# Changing a minibinder against a Ruminococcus DNA-binding helix-turn-helix protein

Target sequence: MKRDEFIAMVSRSVKLVRAEYGLNQDKMAHCLGISKKTLVEIEKERTLIGWTGAAALAVIFSDSTVLQNSFGGEMSDLVKALAFDETSINFRQTHGGKVWWRQIESTELWKIQQNYISQHYRLLTAGDRCVYSSFSLEKVRKAAAEYSALIQN

Starting binder: SRREELVRQINAKFRRLYAIAEALEDPNEAFRAFGAVRIMAVYLEDGDPFIPEHADGAISNIESGDISEGAKEHVRIARQALELLEELHA

A model of the two together, with the target as the first chain:
């Protein structure tokens, strides 16, 4: 998934996310830091929310079932994969990826998973903490080897 | 007409769904229950494309884990409402 695809998908979800949370347009615009006019144009599909707005919506409304079902669960992993190519990510507790994630490879030390929807990969520790996310399986495998070498020493 | 009858039936189920959601004691169950019926309510408005996967996903999300009897009843009625919405948009 590329940033443009992400922005387009988020833009189409804005009205449903607002409805899900029971917000009127004034309150939703305030949450997103945009004008009500801009929100109306996004909901009418006359303009896109943009990268900054899409990332903000993903963080603020992370419990939205609309977003979770559209993007395969944990929005922060996807946003980080779109934002960073090769940057290590802070260890963040996850839910282990039982529903939205195809299991690719695992050892006693780590798991590699692929999101069914975005198609990006992530590396989890044995305790289900996210270490690294990328659209390149090769980069995630390299991260797994580095992680294994680190914790075995 | 059949359309008008479906809309009346859907609105009747929405009223029950809102009442059940309002009575739920767990804030997380209440959030998910209100969210599901609010999402379905969008699909009664003119001009919005029907995407039943969003409604189905919201209803299924209520069922995650051990849930109250009220939440189970909400899910049962919500699935009935979704079937009527699917017929309305067929």
């Amino acid at each position: 998934m590329k940033r443009d695809e992400f922005i387009a998908m988020v833009s189409r979800s804005v009205k449903l996310v607002r409805a899900e949370y029971g917000l009127n347009q004034d309150k939703m615009a305030h949450c997103l830091g945009i004008s009500k006019k801009t929100l109306v144009e996004i909901e009418k599909e006359r303009t896109l929310i943009g990268w900054t707005g899409a990332a903000a919506l993903a963080v603020i409304f992370s419990d939205s079932t609309v977003l979770q079902n559209s993007f395969g669960g944990e929005m922060s992993d996807l946003v980080k994969a779109l934002a960073f190519d090769e940057t290590s990510i802070n260890f963040r507790q996850t839910h282990g990826g039982k529903v939205w994630w195809r299991q690719i490879e695992s050892t006693e030390l780590w798991k590699i998973q692929q999101n069914y929807i975005s198609q990006h990969y992530r590396l989890l520790t044995a305790g289900d903490r996210c270490v690294y996310s990328s659209f390149s399986l090769e980069k995630v495998r390299k991260a797994a080897a580095e992680y294994s070498a680190l914790i075995q020493n | 007409s059949r359309r008008e009858e479906l809309v009346r039936q859907i609105n009747a189920k929405f009223r029950r769904l809102y009442a059940i959601a309002e009575a739920l004691e767990d804030p997380n169950e209440a959030f998910r229950a209100f969210g599901a019926v609010r999402i379905m309510a969008v699909y009664l408005e003119d001009g919005d494309p029907f995407i039943p996967e969003h409604a189905d996903g919201a209803i299924s999300n209520i069922e995650s884990g051990d849930i109250s009897e009220g939440a189970k009843e909400h899910v049962r009625i919500a699935r009935q409402a979704l079937e009527l919405l699917e017929e309305l948009h067929a």

All structures and binding outcomes here were computed, not measured.

## Design 1: Thr for Val7, Ala for Met40, Glu for Gln80

Threonine in place of the binder's Val7, alanine in place of Met40 and glutamate in place of Gln80 made it far less sticky in the prediction. These residues, in helices 1, 2 and 4, had no steady hold on the target, so lost contacts did not explain why the variant could not be placed reliably. The starting design remained the incumbent.

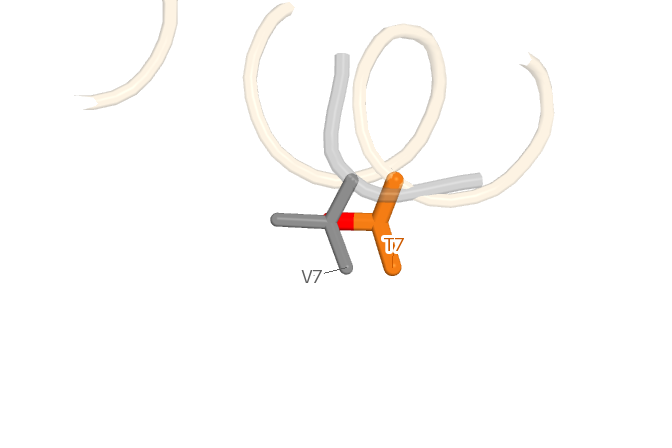
Threonine (orange) in place of Val7 (gray), overlaid on the earlier pose, with no target residue (blue elsewhere) close enough to draw. Here and below, any dashes link polar atoms that lie close in one sampled model; only those that persist from model to model count as bonds in the text.

## Design 2: Leu for Arg38, Ala for Asp48

Leucine in place of Arg38, with alanine in place of Asp48, was expected to weaken binding greatly. Arg38, in helix 2, had rested against the target's Ala19, Glu20 and Gly22, while Asp48, in a loop, had formed a salt bridge with its Lys15. Both replacements were shorter and uncharged, and no dependable pose emerged.

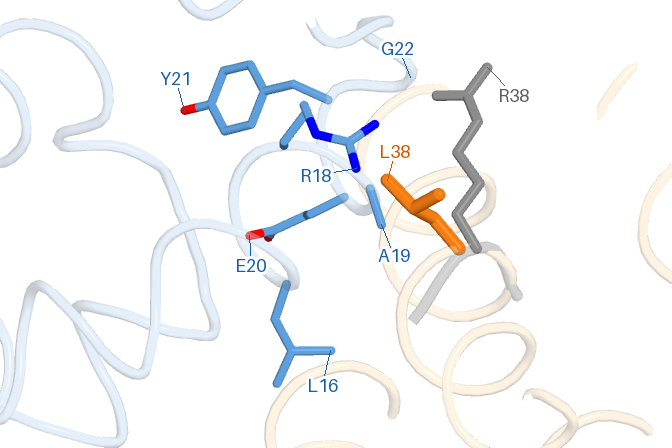
Leucine in place of Arg38, overlaid on the earlier pose, near target Leu16 and Arg18 through Gly22.

## Design 3: Met for Phe31, Ile for Gly35

In silico, methionine in place of Phe31 and isoleucine in place of Gly35 looked like a major downgrade. In helix 2, Phe31 had leaned on the target's Tyr21 and Gly35 had grazed its Glu20. Losing an aromatic partner or crowding a close approach might have left the pose so uncertain.

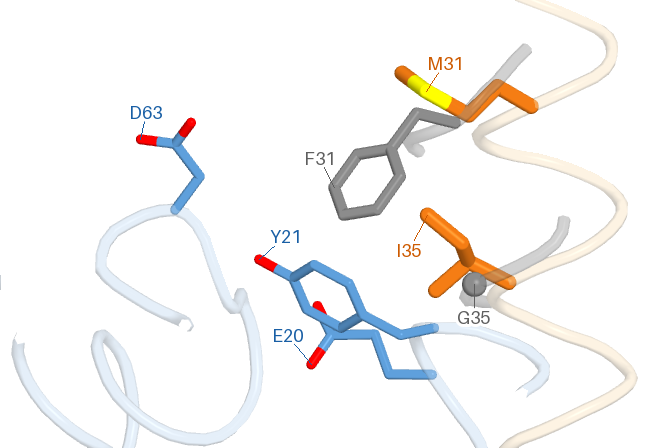
Methionine in place of Phe31 and isoleucine in place of Gly35, near target Glu20, Tyr21 and Asp63.

## Design 4: Leu for Arg38, Ser for Asn61

The variant with leucine in place of Arg38 and serine in place of Asn61 was modelled as a badly compromised binder, with no trustworthy pose. Asn61, in helix 3, had met the target's Thr65, which serine might not reach. The change shared with design 2 cast suspicion on losing Arg38.

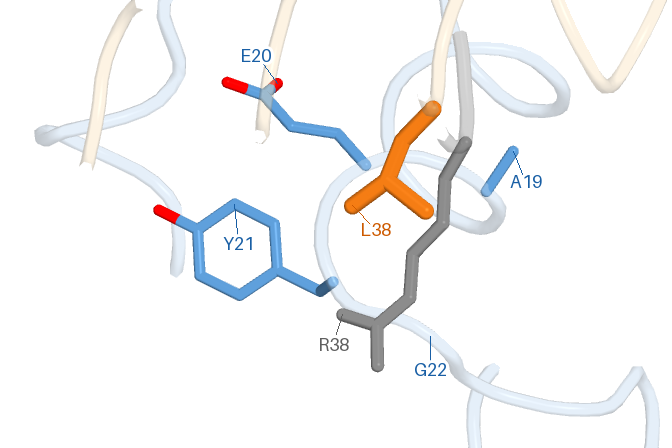
Leucine in place of Arg38, near target Ala19 through Gly22.

## Design 5: Arg for Tyr43, Pro for Ala58

Arginine in place of Tyr43 and proline in place of Ala58 rendered the binder much less sticky by computation, and its position unresolved. Tyr43, in helix 2, had covered the target's hydrophobic Leu16, an unpromising neighbor for a charge. Ala58 had brushed the target's Thr65 and Asn69 from helix 3, which proline could have kinked.

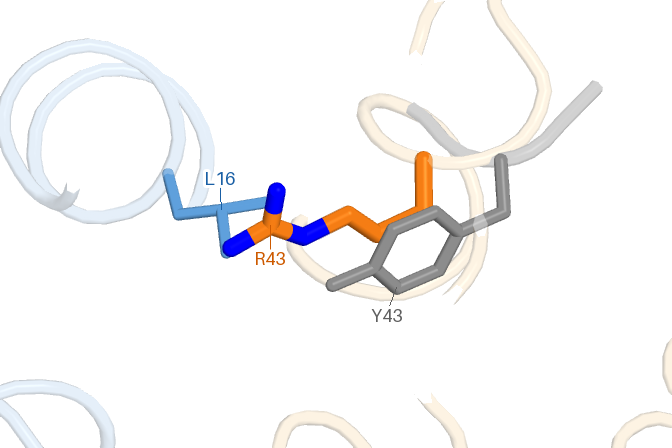
Arginine in place of Tyr43, overlaid on the earlier pose, near target Leu16.

## Design 6: Asp for Arg38, Met for Tyr43, Leu for Asn61

Aspartate in place of Arg38, methionine in place of Tyr43 and leucine in place of Asn61 sharply weakened predicted binding. Contacts with the target's Ala19 to Gly22 stretch, Leu16 and Thr65 were all at stake, and no clear pose survived. Aspartate beside the target's Glu20 may have added repulsion.

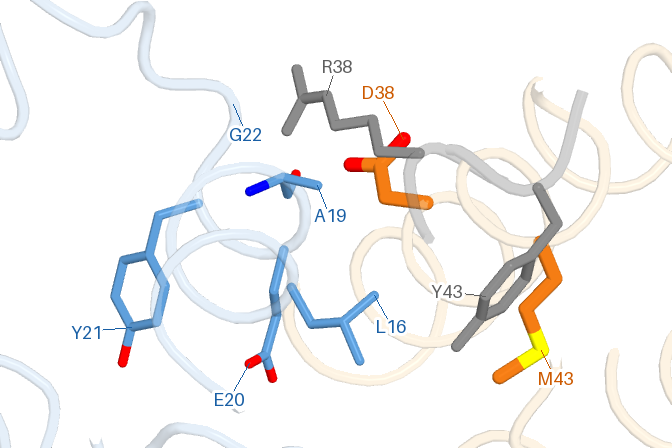
Aspartate in place of Arg38 and methionine in place of Tyr43, near target Leu16 and Ala19 through Gly22.

## Design 7: Ser for Gly35, Asp for Arg38

Serine in place of Gly35, with aspartate in place of Arg38, looked like a steep downgrade in the model. Both positions had faced the target's Glu20, so the pair added bulk and negative charge by an acidic residue, a possible reason the binder found no settled position.

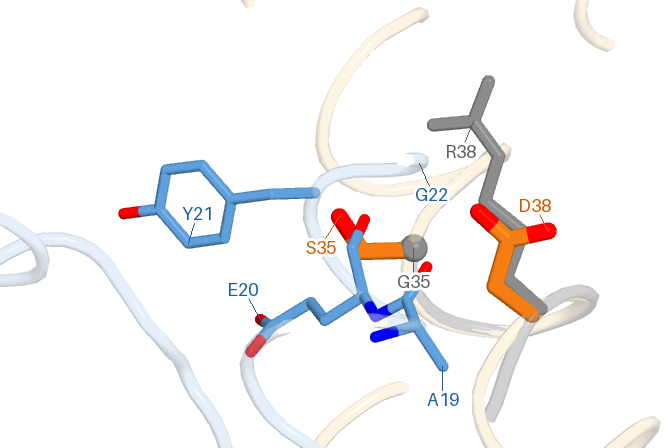
Serine in place of Gly35 and aspartate in place of Arg38, overlaid on the earlier pose, near target Ala19 through Gly22.

## Design 8: Gln for Arg38, Glu for Tyr43

With glutamine in place of Arg38 and glutamate in place of Tyr43, the design behaved computationally as a far poorer binder. Glutamine kept polarity but lacked arginine's reach and charge, while glutamate offered little to the target's Leu16. Either could have cost the design its pose.

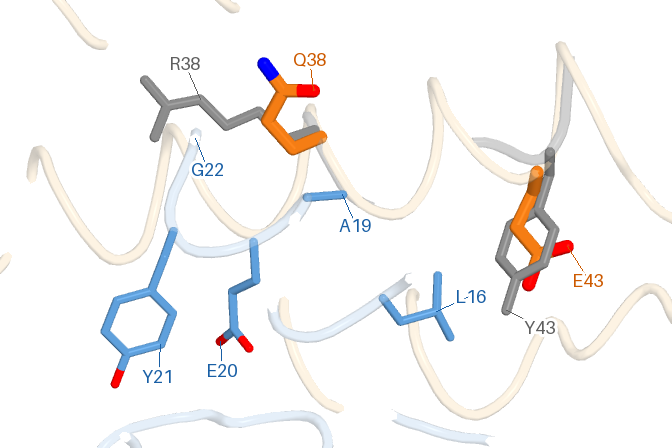
Glutamine in place of Arg38 and glutamate in place of Tyr43, overlaid on the earlier pose, near target Leu16 and Ala19 through Gly22.

## Design 9: Gln for Gly35, Met for Arg38, Arg for Ile39

Glutamine in place of Gly35, methionine in place of Arg38 and arginine in place of Ile39 left the binder far less sticky in the model. Ile39, in helix 2, had nestled against the target's Glu20 and Val66. Moving the positive charge one position along, amid these other changes, yielded no credible pose.

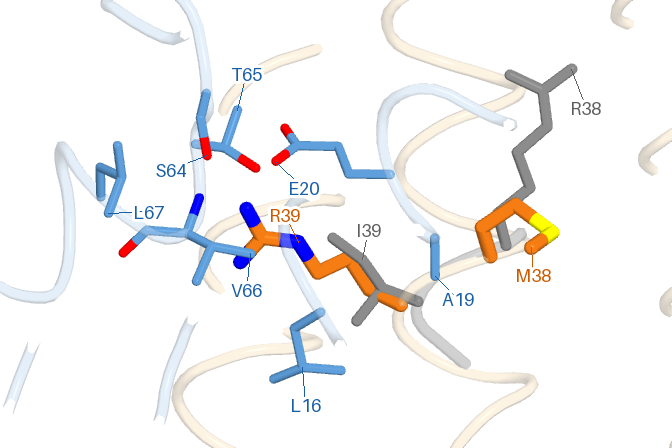
Methionine in place of Arg38 and arginine in place of Ile39, overlaid on the earlier pose, near target Leu16, Ala19, Glu20 and Ser64 through Leu67.

## Design 10: His for Tyr43, Gln for Glu45, Ser for Ala58

Histidine in place of Tyr43, glutamine in place of Glu45 and serine in place of Ala58 were predicted to weaken binding. The binder's Glu45, in helix 2, had formed a salt bridge with the target's Lys15, which neutral glutamine could not. The other changes lay by the target's Leu16 and Thr65, and the pose was again doubtful.

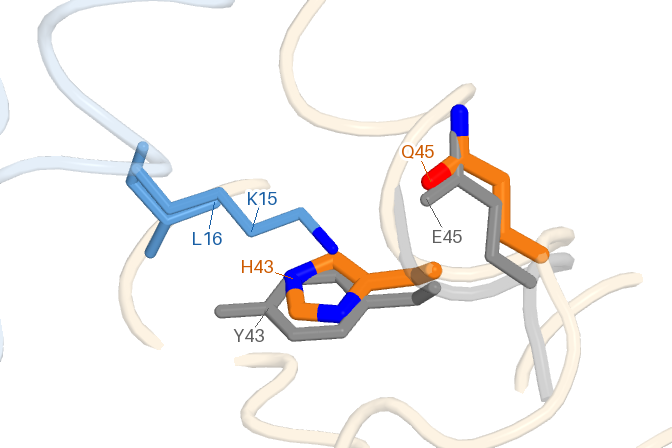
Glutamine in place of Glu45 and histidine in place of Tyr43, near target Lys15 and Leu16.

## Design 11: His for Gly57, Gln for Ala58

Checked in silico, histidine in place of Gly57 and glutamine in place of Ala58 looked like a downgrade. Light touches from helix 3 became firmer: His57 pressed on the target's Asn69, and Gln58 hydrogen-bonded to its Thr65. At the target's Glu20, Phe31 gained contact and Arg38 traded packing for a hydrogen bond to the backbone, while Tyr43 left the target's Leu16. The larger side chains may have shifted the binder unfavorably despite their new contacts.

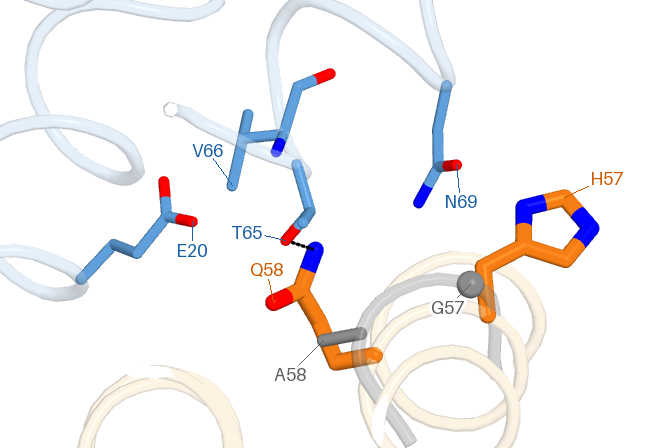
Histidine in place of Gly57 and glutamine in place of Ala58, near target Glu20, Thr65, Val66 and Asn69.

## Design 12: Ser for Arg38, Phe for Asp48

The design with serine in place of Arg38 and phenylalanine in place of Asp48 was computed to be severely compromised, with no convincing pose. Serine was probably too short to span the target's Ala19 to Gly22, and phenylalanine could not form a salt bridge with its Lys15.

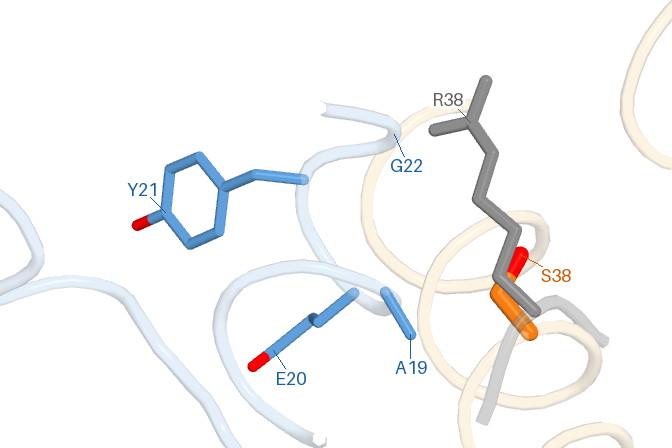
Serine in place of Arg38, near target Ala19 through Gly22.

## Design 13: Gly for Ser1, Tyr for His74, Glu for Gln80

Glycine in place of Ser1, tyrosine in place of His74 and glutamate in place of Gln80 made the binder stickier in the prediction. These positions, at the N-terminus and in helix 4, had no steady target contact before or after, but the interface shifted. Phe31 reached the target's Asp63, and Phe50 its Arg12. Ile39 let go of the target's Val66, and Tyr43 of its Leu16. Asp48 lost its salt bridge with the target's Lys15 and lay near the target's like-charged Glu45.

This mixed exchange did not readily explain the gain. All three changes passed into the new incumbent.

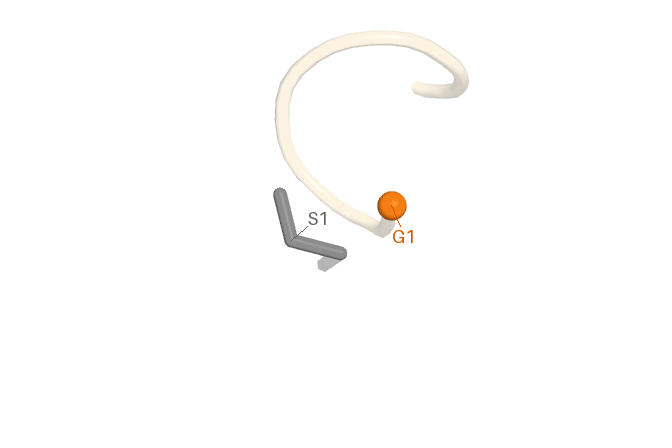
Glycine in place of Ser1, with no target residue close enough to draw.

## Design 14: Gly for Pro52, Arg for Gly65

Glycine in place of Pro52 and arginine in place of Gly65 were expected to strengthen binding further. Position 52, in helix 3, made no steady contact either way. Arg65, in a loop, just reached the target's Gln68, where glycine had made no lasting contact. So faint a touch hardly explained the result, but both changes were carried forward.

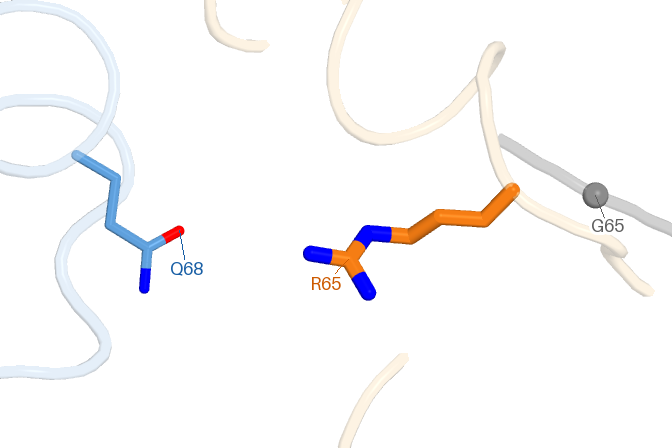
Arginine in place of Gly65, near target Gln68.

## Design 15: Leu for Phe31, Leu for Arg38

Leucine in place of both Phe31 and Arg38 looked like a large downgrade in silico, leaving no reliable pose. In the incumbent, Phe31 had lain against the target's Tyr21 and Asp63, and Arg38 had supplemented its packing with a hydrogen bond to the backbone of the target's Glu20. Leucine could supply neither the ring nor that bond, and the incumbent stood.

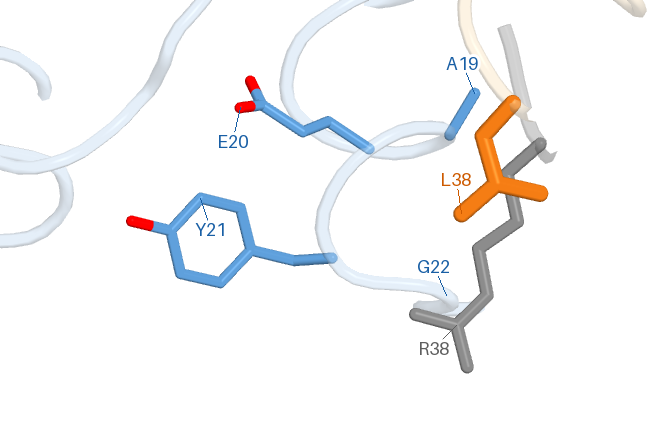
Leucine in place of Arg38, near target Ala19 through Gly22.

## Design 16: Ala for Ile51, Val for Ala58

With alanine in place of Ile51 and valine in place of Ala58, the design was modelled as an improved binder. In helix 3, Ala51 only skimmed the target's Leu16, where isoleucine had sat firmly, while Val58 turned a light touch on its Thr65 into solid contact. Asp46 gained a salt bridge with the target's Lys15, and Arg38 stopped packing against its Glu20. Valine may have filled space beside threonine's methyl group, though neither change was tested alone. Both were kept.

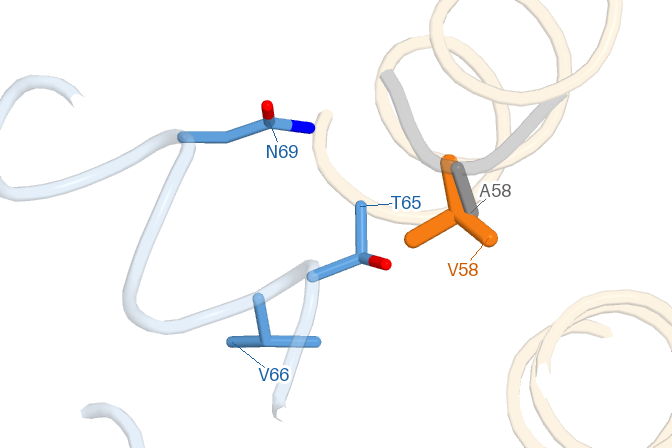
Valine in place of Ala58, near target Thr65, Val66 and Asn69.

## What the predictions favored

Design 16, which included the changes from designs 13 and 14, was the best overall. It was predicted to bind far better than the start, with a confidently modelled interface.

Final binder: GRREELVRQINAKFRRLYAIAEALEDPNEAFRAFGAVRIMAVYLEDGDPFAGEHADGVISNIESRDISEGAKEYVRIAREALELLEELHA

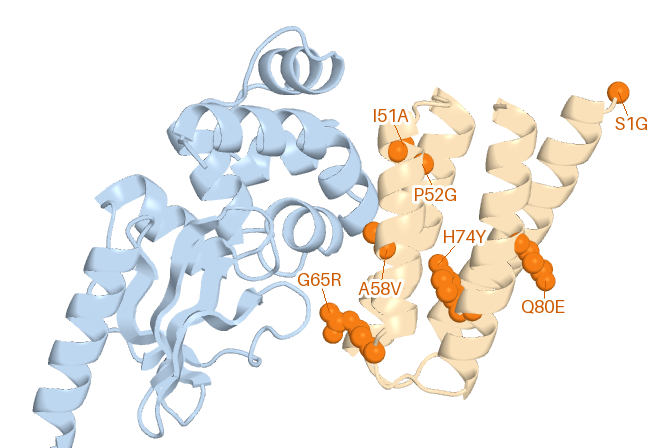
The final complex, with the target pale blue, the binder pale orange and side chains differing from the start as orange spheres.

Because changes always came in groups, each preference was an inference. In helix 2, the predictions favored aromatic Phe31 against the target's Tyr21 and Asp63, and long, positive Arg38 across its Ala19 and Gly22. Hydrophobic Ile39 met the target's Glu20, Val42 met its Lys15 and Leu16, and acidic Asp46 paired with that Lys15.

In helix 3, the rings of Phe50 and His54 covered the target's Leu16, with Phe50 extending to its Arg12 and Ser13, and His54 to its Val66. Small Gly57 hydrogen-bonded through its backbone to the target's Asn69, while compact, hydrophobic Val58 and polar Asn61 lay against its Thr65.

Above all, the predictions argued against replacing Arg38: designs with leucine, aspartate, glutamine, methionine or serine there all fared far worse. They also discouraged removing the ring at 31, enlarging Gly35, and putting large polar residues at 57 and 58 together. Every design replacing Tyr43 lost ground too, although its contact with the target's Leu16 proved dispensable in the model.